# Side-chain changes in a nanobody designed against Cgi121

Cgi121 is a subunit of the EKC/KEOPS complex, here from the fission yeast Schizosaccharomyces pombe. The site addressed is largely helical and bordered by loops, with hydrophobic side chains lying next to charged ones.

Target sequence: MILPLFPETQVHVFVYENVSNCAAIHEQLISQNPIYDYAFLDAATILYKKQVYSAIIRALEDRRDEQMKTKTIHSEVILSLSPKTEISSAFRQFSMTKKSKNIVVVKIDSKLTEEEEFERLDKLVEGNRVEFSDEELQKLIDFKVLKKNYKLDPSTLENPLASILSSIALRGYS

Starting nanobody sequence: DVQLVESGGGLVQAGGSLRLSCAASGFPFSSYAMYWGRQAPGKGREWVSGISWRGGSTAYASSVKGRFTISRDNAKNTLYLQMNNLKPEDTALYYCAAGLFPYSTDEADYDYWGQGTQVTVSS

Structure prediction before any mutation:
């Protein structure tokens, strides 16, 4: 996918369900293995495609403006999902953990087609790929986690998209 | 009540300049990406330009790149479009739009719309 503001930046997003090897992936991320240079998100925290794309766009803006707070663009995506500025909180709340079962995987600055990137990623992730769509994400979300992460109340629960996107937009400025 | 009110349109000769404004109220302006679109008589709507939440990132349709400049003043809740070297082909109703999603050329992603201001460029 090409984002209008970042026409030279190719982005791919994949969703996997029933992942059996999150602990092994987590060990590789801690070891900083360059083959695993992706953002690995817990799908229990992601309800919308626009939630992910908004975080990607914010991370790319911060990189271009030399305002990144983390070491890599992929870690910056994880931070950008958070309504708060604390890096450790963002990672605890949104990153895949050893206990995660469903994941969303983001590749930024890809030089590969979606199919080629999928072939590489599929060698790393032991799970079932599903479509990156709001329909599929809705099946994987944990609404208790979503409500806690974005401090959603009853007035926003019917259509939380606006509150979530506002939280991503306002991080560090509210 | 959300309002987007455009102003600054008018009749101008080819080669001239105009500056459009879009005054926003009723929503947290700094949380929204802002857009300019236009509609020529008998034509579909055309995306013209977009600007990120705080103005750090801008994008333009190829037909206006280099001639038009989008900007915003979040303290005044106002969006601008500076249009230079105007051509008869730029004649259209110009409208602003707002969306929480920081960039899209898909009008389904816009939450709010202005009514537009007419720009007419004579040859």
């Amino acid at each position: 996918m090409i984002l209008p503001l970042f026409p030279e930046t190719q982005v791919h997003v994949f969703v996997y369900e029933n992942v059996s090897n999150c602990a092994a992936i987590h060990e590789q991320l801690i070891s900083q293995n360059p083959i695993y240079d992706y953002a690995f998100l817990d799908a229990a925290t992601i309800l919308y495609k626009k939630q992910v794309y908004s975080a990607i766009i914010r991370a790319l803006e911060d990189r271009r403006d030399e305002q990144m707070k983390t070491k890599t663009i992929h870690s910056e995506v994880i931070l950008s999902l958070s309504p708060k500025t604390e890096i450790s909180s963002a990672f605890r709340q949104f990153s895949m953990t050893k206990k995660s079962k469903n994941i969303v995987v983001v590749k930024i600055d890809s030089k590969l087609t979606e199919e080629e990137e999928f072939e590489r990623l599929d060698k790393l992730v032991e799970g079932n790929r599903v479509e990156f769509s709001d329909e599929e994400l809705q099946k994987l979300i944990d609404f208790k986690v979503l409500k806690k992460n974005y401090k959603l109340d009853p007035s926003t629960l019917e259509n939380p998209l606006a509150s979530i996107l506002s939280s991503i937009a306002l991080r560090g400025y509210s | 009540d959300v309002q987007l009110v455009e102003s600054g349109g008018g009749l101008v000769q080819a080669g001239g300049s105009l500056r459009l404004s879009c005054a926003a109220s009723g929503f947290p302006f700094s949380s929204y990406a802002m857009y300019w679109g236009r509609q020529a008589p008998g034509k579909g709507r055309e995306w013209v330009s977009g600007i990120s939440w705080r103005g750090g990132s801008t994008a333009y349709a190829s037909s206006v790149k280099g001639r038009f400049t989008i900007s915003r003043d979040n303290a005044k809740n106002t969006l601008y479009l500076q249009m230079n070297n105007l051509k008869p082909e730029d004649t259209a109703l110009y409208y602003c739009a707002a969306g929480l999603f920081p960039y899209s050329t898909d009008e389904a992603d816009y939450d709010y719309w202005g009514q537009g201001t007419q720009v007419t460029v004579s040859s």

Numbering runs sequentially along each chain and follows no antibody scheme. At the start, the nanobody relies mainly on two complementarity-determining regions (CDRs). In CDR2, Ser52 and Ser57 hydrogen-bond to target Glu61. In CDR3, residues 100 to 103 lie against a mostly hydrophobic surface, and Asp109 forms a salt bridge with target Lys50.

All structures and outcomes here come from a structure prediction model rather than from measurement, and real binding may differ. Each trial alters the incumbent, the best design so far, and its changes are kept only when the variant becomes the new incumbent.

## 1. Positions 28 and 31

Changing proline 28 to threonine and serine 31 to valine gives a slight predicted gain and a new incumbent. In CDR1, Ser31 only grazes target Leu170, whereas Val31 rests against both Leu170 and Ser166. Position 28 has no stable contact in either form, so the added packing is the likelier, though unisolated, cause.

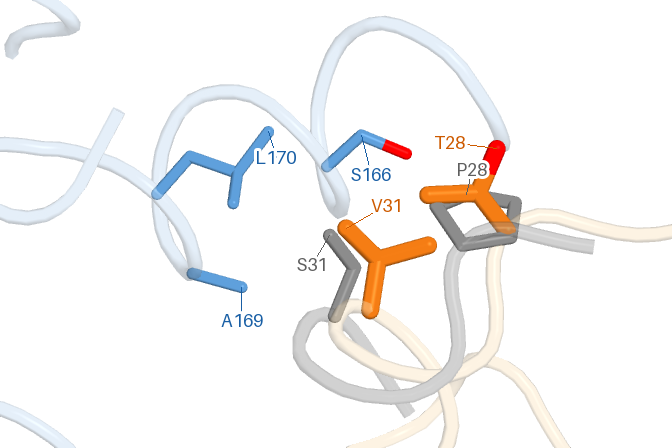
Serine 31 to valine and proline 28 to threonine, with old side chains gray, new ones orange and target Ser166, Ala169 and Leu170 blue. Only one of the repeated predictions is pictured each time, with dashes for its possible hydrogen bonds; the text counts only contacts that most of the models share.

## 2. Positions 31 and 33

With valine 31 to serine and alanine 33 to serine, the design ranks lower. Ser31 retains the packing and adds a hydrogen bond to target Ser166, while position 33 makes no lasting contact. The contacts do not explain the loss.

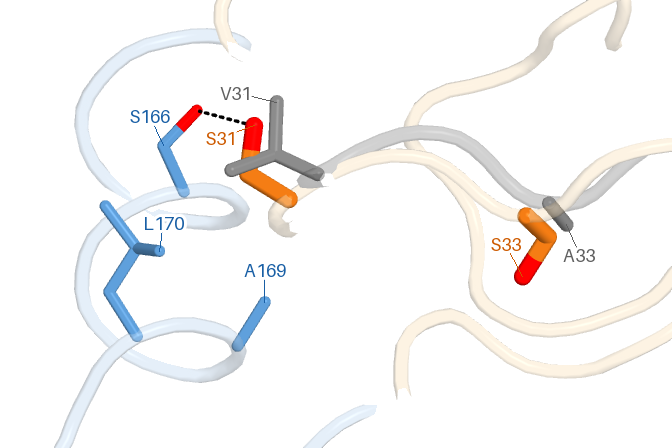
Valine 31 to serine and alanine 33 to serine, with target Ser166, Ala169 and Leu170.

## 3. Positions 31 and 101

Valine 31 to serine with phenylalanine 101 to tyrosine is expected to make a weaker binder. Both positions keep their partners, with Tyr101 in CDR3 still against target Lys50 and Tyr53. Either new hydroxyl might suit its surroundings poorly.

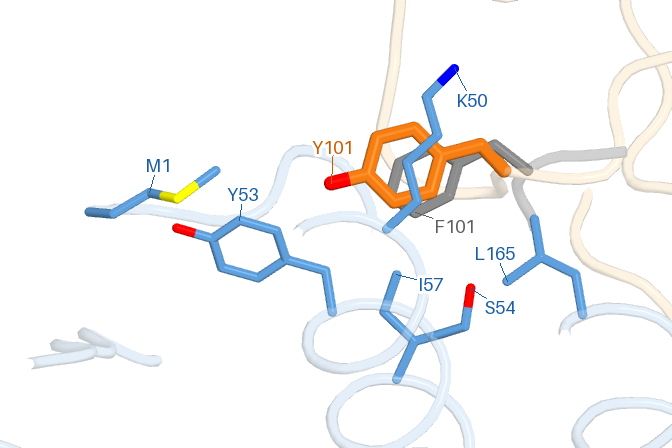
Phenylalanine 101 to tyrosine, beside target Lys50, Tyr53, Ser54 and Ile57.

## 4. Positions 31 and 57

Changing valine 31 to serine and serine 57 to alanine leaves the rank about the same. Ala57 gives up hydrogen bonds to target Glu61 and Arg64 and lies against Leu5 and Phe6, while Ser31 loses target Ser166. New contacts may compensate: binder Trp53 reaches target Ile57, and the backbone of binder Arg54 bonds to target Glu61.

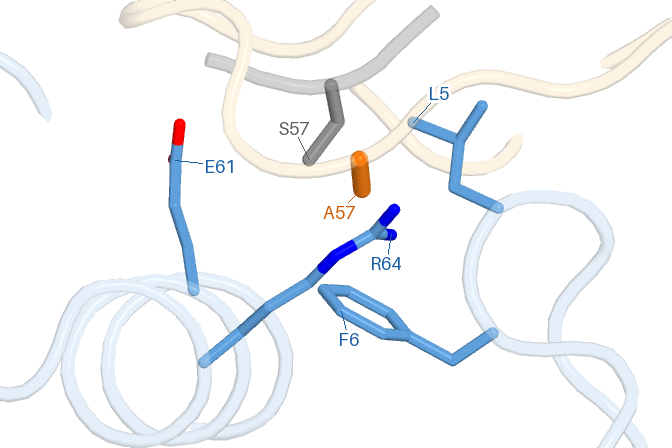
Serine 57 to alanine, among target Leu5, Phe6, Glu61 and Arg64.

## 5. Positions 31 and 57

Valine 31 to serine with serine 57 to isoleucine brings a slight predicted loss. Ile57 touches target Leu5, Phe6, Glu61 and Arg64 but lacks serine's hydrogen bonds, and binder Pro102 parts from target Ser54. The extra bulk apparently offers no advantage.

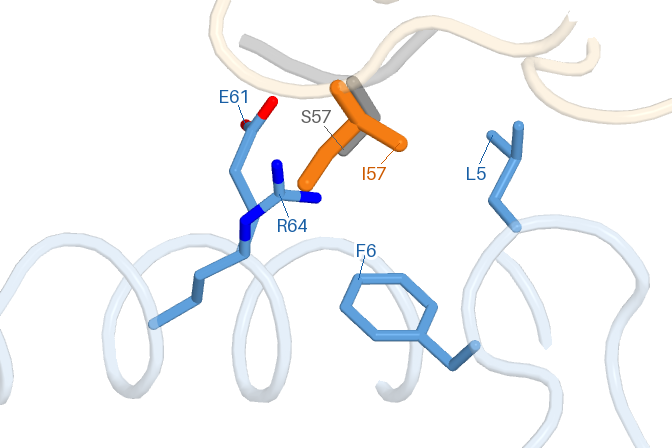
Serine 57 to isoleucine, among target Leu5, Phe6, Glu61 and Arg64.

## 6. Positions 53, 57, 59 and 104

Together, tryptophan 53 to isoleucine, serine 57 to tryptophan, alanine 59 to phenylalanine and serine 104 to tryptophan rank far worse. The nanobody can no longer be placed reliably, so its new contacts are unknown. Removing Trp53 from target Ala169 or crowding target Glu61 with Trp57 could contribute, but no single change can be blamed.

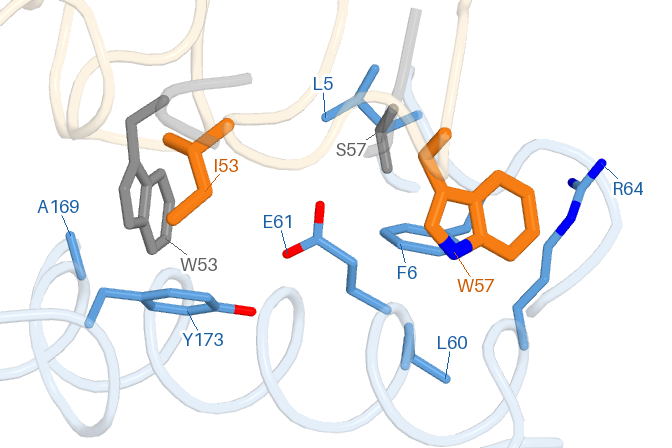
Serine 57 to tryptophan and tryptophan 53 to isoleucine, with target Leu5, Glu61, Arg64 and Ala169.

## 7. Positions 31, 52, 55, 56 and 59

This trial changes valine 31 to alanine, serine 52 to threonine, glycines 55 and 56 to serine, and alanine 59 to leucine. The variant ranks higher and becomes the incumbent.

Ala31 preserves valine's contacts. Thr52 keeps the hydrogen bond to target Glu61 while adding packing against it and Leu5. Ser56 supplements a backbone bond to target Arg64 with a side-chain bond, and Leu59 covers target Pro4 and Leu5, where alanine only brushed Leu5. Ser55 has no stable partner. The gain plausibly reflects a closer fit along CDR2.

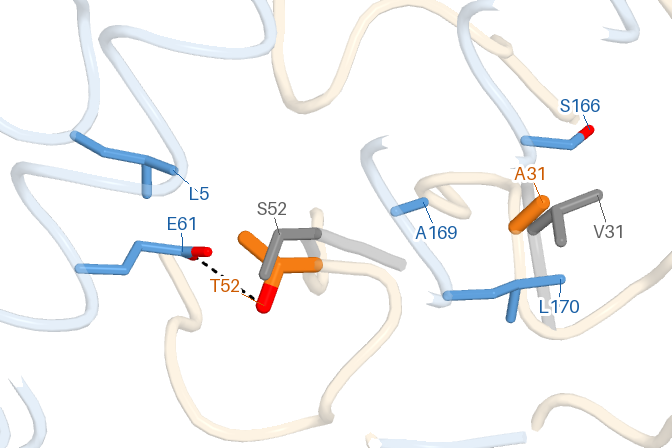
Valine 31 to alanine and serine 52 to threonine, with target Leu5, Glu61, Ser166 and Leu170.

## 8. Positions 55 and 105

Serine 55 to glycine and threonine 105 to proline rank slightly better, and both are kept. Position 55 remains out of contact, and Pro105 loses threonine's contact with target Pro4. The contacts offer no reason for the gain, though loop conformation might.

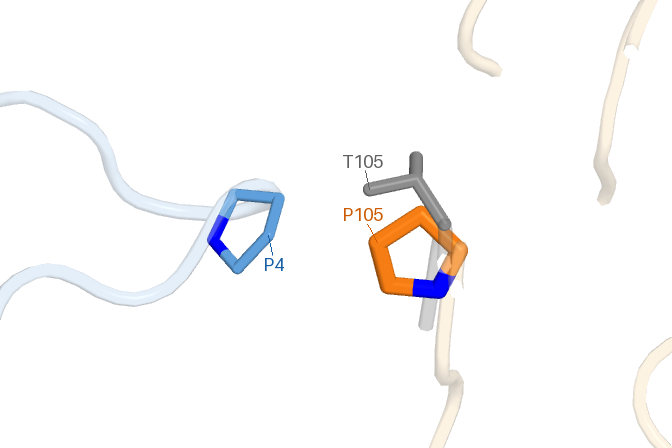
Threonine 105 to proline, near target Pro4.

## 9. Positions 55 and 105

Changing glycine 55 to aspartate and proline 105 to threonine makes no appreciable difference. Neither position engages the target. Binder Arg54 loses a hydrogen bond to target Tyr173, and binder Phe101 leaves target Ile57, without evident cost.

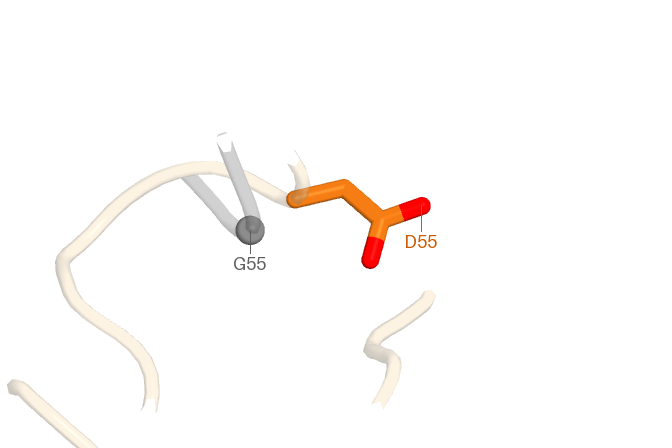
Glycine 55 to aspartate, with no target residue near enough to show.

## 10. Positions 30, 56, 103 and 105

With serine 30 to lysine, serine 56 to arginine, tyrosine 103 to phenylalanine and proline 105 to threonine, the design is expected to be a far stronger binder. It replaces the incumbent.

Arg56 keeps the backbone bond to target Arg64, and its long, positively charged side chain forms salt bridges with target Asp62 and Asp65 and a hydrogen bond with Gln67. Lys30 settles against target Leu170, Phe103 stays on target Leu5 and Thr105 regains target Pro4, although binder Arg54 loses target Tyr173. Charge pairing at position 56 is the most persuasive explanation, but it is not tested alone.

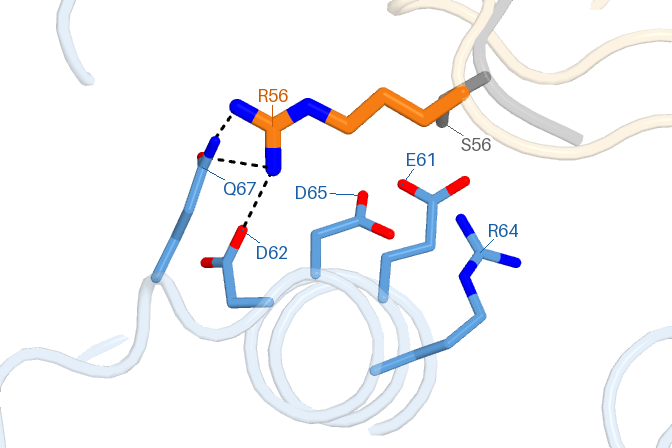
Serine 56 to arginine, with target Glu61, Asp62, Arg64, Asp65 and Gln67.

## 11. Positions 30, 99 and 108

Lysine 30 to serine, glycine 99 to alanine and alanine 108 to serine leave the design level with the incumbent. Ser30 scarcely reaches target Leu170, and the other two make no stable contact. Binder Arg54 loses salt bridges to target Glu61 and Asp62, perhaps offset by new packing from binder Ala31, Thr52 and Trp53. Lys30 thus appears dispensable.

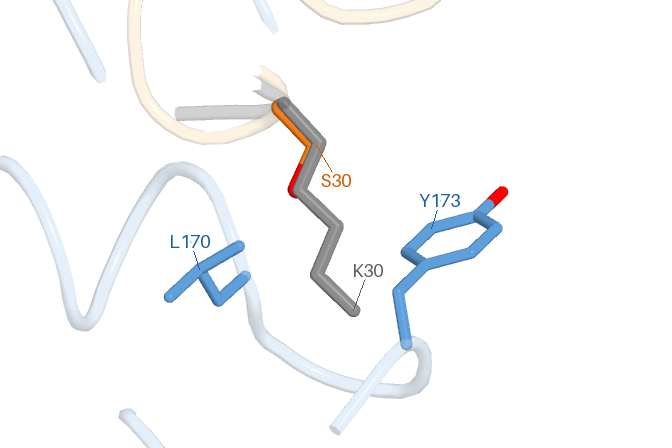
Lysine 30 to serine, near target Leu170 and Tyr173.

## 12. Positions 28 and 101

Changing threonine 28 to leucine and phenylalanine 101 to threonine produces a predicted loss. Position 28, by now against target Leu170, keeps that contact. Phe101 spans target Lys50, Tyr53, Ser54 and Ile57, whereas Thr101 reaches only Lys50, which points to the missing ring as the probable cause.

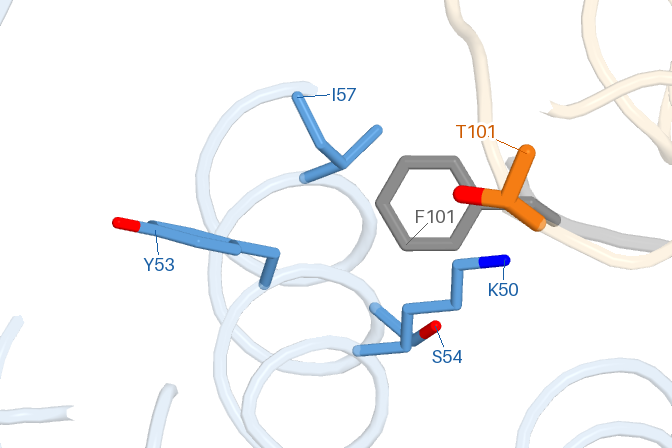
Phenylalanine 101 to threonine, beside target Lys50, Tyr53, Ser54 and Ile57.

## 13. Positions 100 and 107

After leucine 100 to isoleucine and glutamate 107 to phenylalanine, the rank is essentially unchanged. Ile100 stays on target Leu165 and trades Ala162 for Ser166, suggesting that either branched shape fits. Position 107 finds no partner before or after.

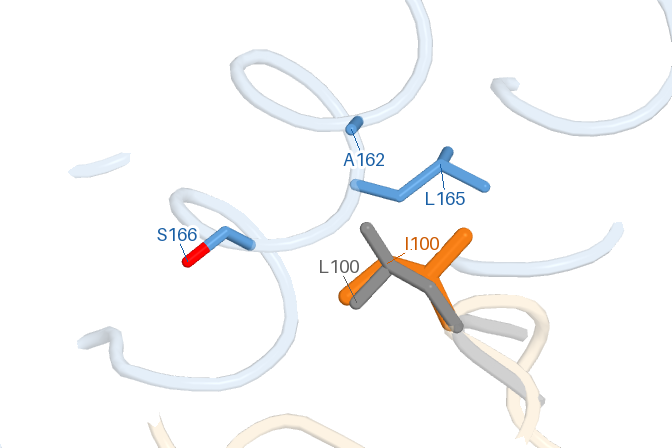
Leucine 100 to isoleucine, with target Ala162, Leu165 and Ser166.

## 14. Position 104

Serine 104 to threonine yields neither a predicted gain nor a loss. Neither side chain holds a target contact, and added packing by binder Arg54 and Ser57 does not shift the rank.

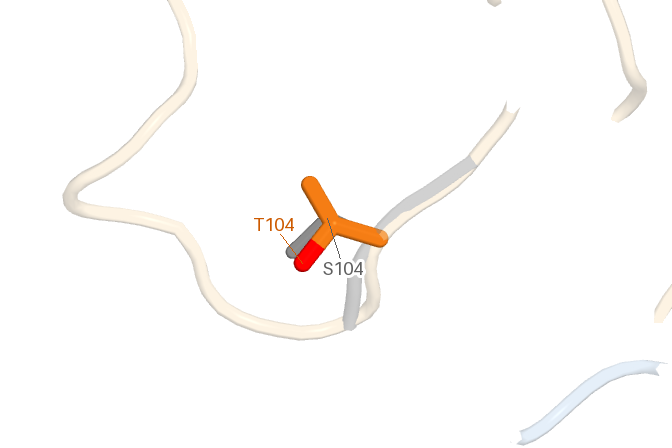
Serine 104 to threonine, with no target residue close enough to draw.

## 15. Position 108

Alanine 108 to serine, made alone, ranks about the same as the incumbent. This CDR3 position stays off the interface, and new contacts from binder Ala31 and Arg54 bring no evident benefit.

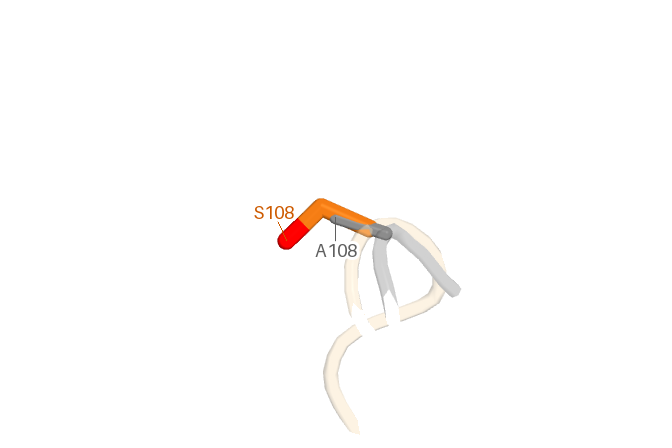
Alanine 108 to serine, with no target residue within drawing range.

## 16. Positions 30, 108 and 111

Combining lysine 30 to serine, alanine 108 to serine and aspartate 111 to glutamate gives a predicted gain, and all three are carried forward. Ser30 largely withdraws from target Leu170. Binder Arg54 exchanges its salt bridges to target Glu61 and Asp62 for a bond to the target's Ala169 backbone and packing against Tyr173. Since the first two changes brought no gain in trials 11 and 15, Glu111 may be responsible, but it has no stable target contact and the mechanism is unclear.

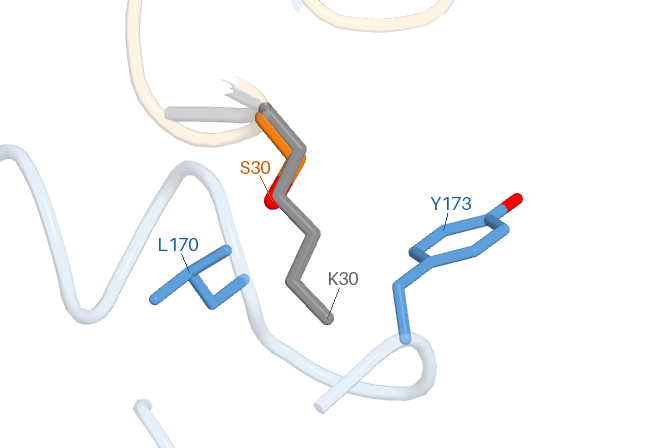
Lysine 30 to serine, with target Leu170 and Tyr173.

## 17. Position 100

Leucine 100 to serine leaves the ranking much as it was. Ser100 still touches target Ala162 and Leu165, and neighbouring binder Phe101 extends to target Ser54 and Leu165, possibly covering for the smaller residue. A large hydrophobic side chain seems unnecessary here.

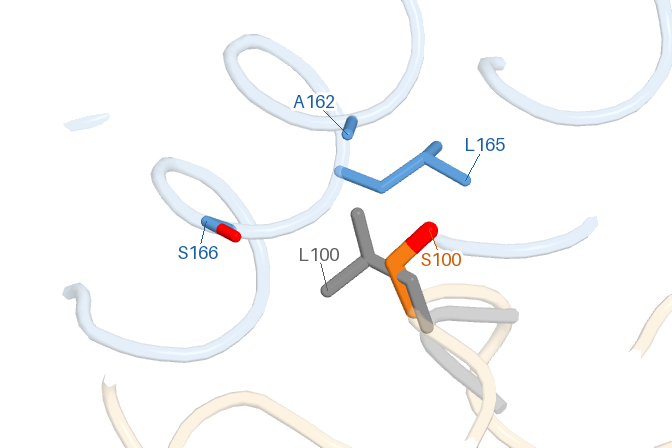
Leucine 100 to serine, with target Ala162, Leu165 and Ser166.

## 18. Positions 50 and 111

With glycine 50 to alanine and glutamate 111 to aspartate, the design ranks worse. Neither position contacts the target stably. Binder Phe101 loses target Ile57, while binder Leu59, Leu100 and Phe103 gain packing, so the contacts give no clear answer. The result fits a preference for Glu111, but a methyl group at position 50 could equally disturb CDR2.

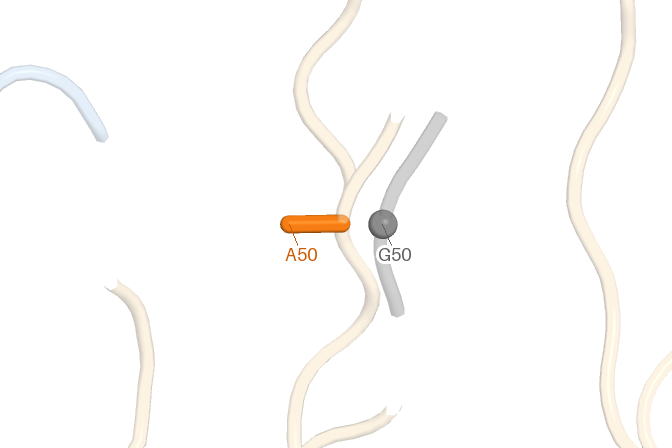
Glycine 50 to alanine, with no target residue near enough to show.

## 19. Position 101

Phenylalanine 101 to serine is expected to give a weaker binder. The ring's packing against target Lys50, Tyr53 and Ile57 gives way to glancing contacts. Binder Thr28 and Ala31 also lose target Leu170, and new hydrogen bonds from CDR2 do not make up the difference. This lone change supports the importance of Phe101 inferred in trial 12.

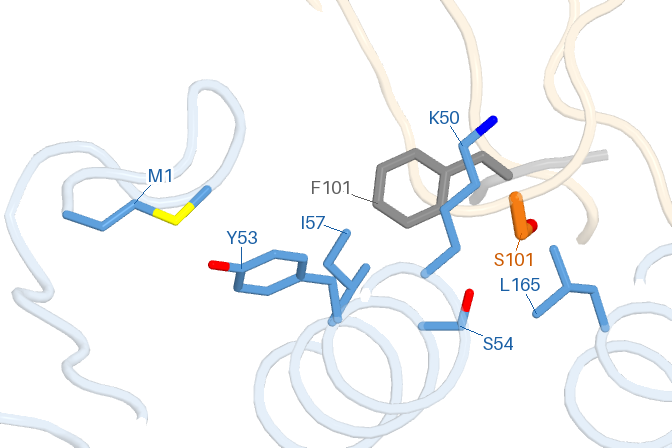
Phenylalanine 101 to serine, beside target Lys50, Tyr53, Ser54, Ile57 and Leu165.

## The final design and what the target favors

The best design is that of trial 16, which ranks far higher than the start and has a confidently predicted interface. Its new residues are Thr28, Ala31, Thr52, Arg56, Leu59, Phe103, Ser108 and Glu111.

Final sequence: DVQLVESGGGLVQAGGSLRLSCAASGFTFSAYAMYWGRQAPGKGREWVSGITWRGRSTLYASSVKGRFTISRDNAKNTLYLQMNNLKPEDTALYYCAAGLFPFSTDESDYEYWGQGTQVTVSS

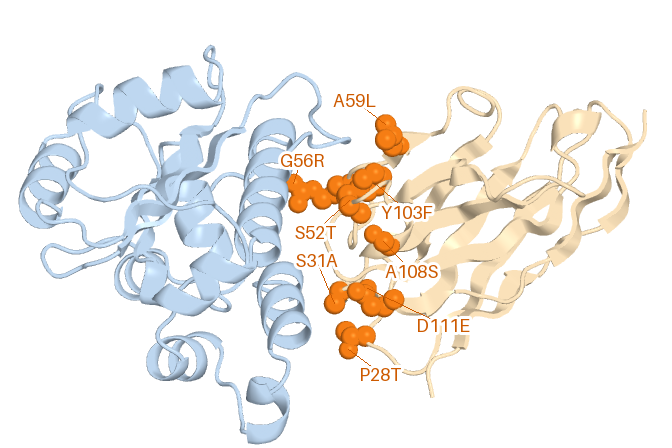
The final complex, with the target pale blue, the binder pale orange and side chains that differ from the start as orange spheres.

The predictions favor a binder that meets the target's charged patch with CDR2 and its hydrophobic surface with CDR3. In CDR2, this means arginine at 56 facing target Asp62 and Asp65, a change that accompanies the largest gain, and small hydroxyl residues at 52 and 57 beside target Glu61, although alanine appears tolerable at 57. Binder Trp53 adds packing against target Arg58 and Ala169.

In CDR3, the best-supported preference is phenylalanine at 101, against target Lys50, Tyr53 and Ile57. Binder Pro102 and Phe103 extend the packing, Asp109 pairs with target Lys50, and position 100 accepts leucine, isoleucine or serine. Glu111 may help indirectly. In CDR1, the compact Thr28 and Ala31 suffice to cover target Leu170.

The predictions argue against shrinking position 101 to a small polar residue, and against introducing several bulky aromatics while removing Trp53. Modest changes at binder positions 55, 104 and 108, which lack stable target contacts, are expected to achieve little.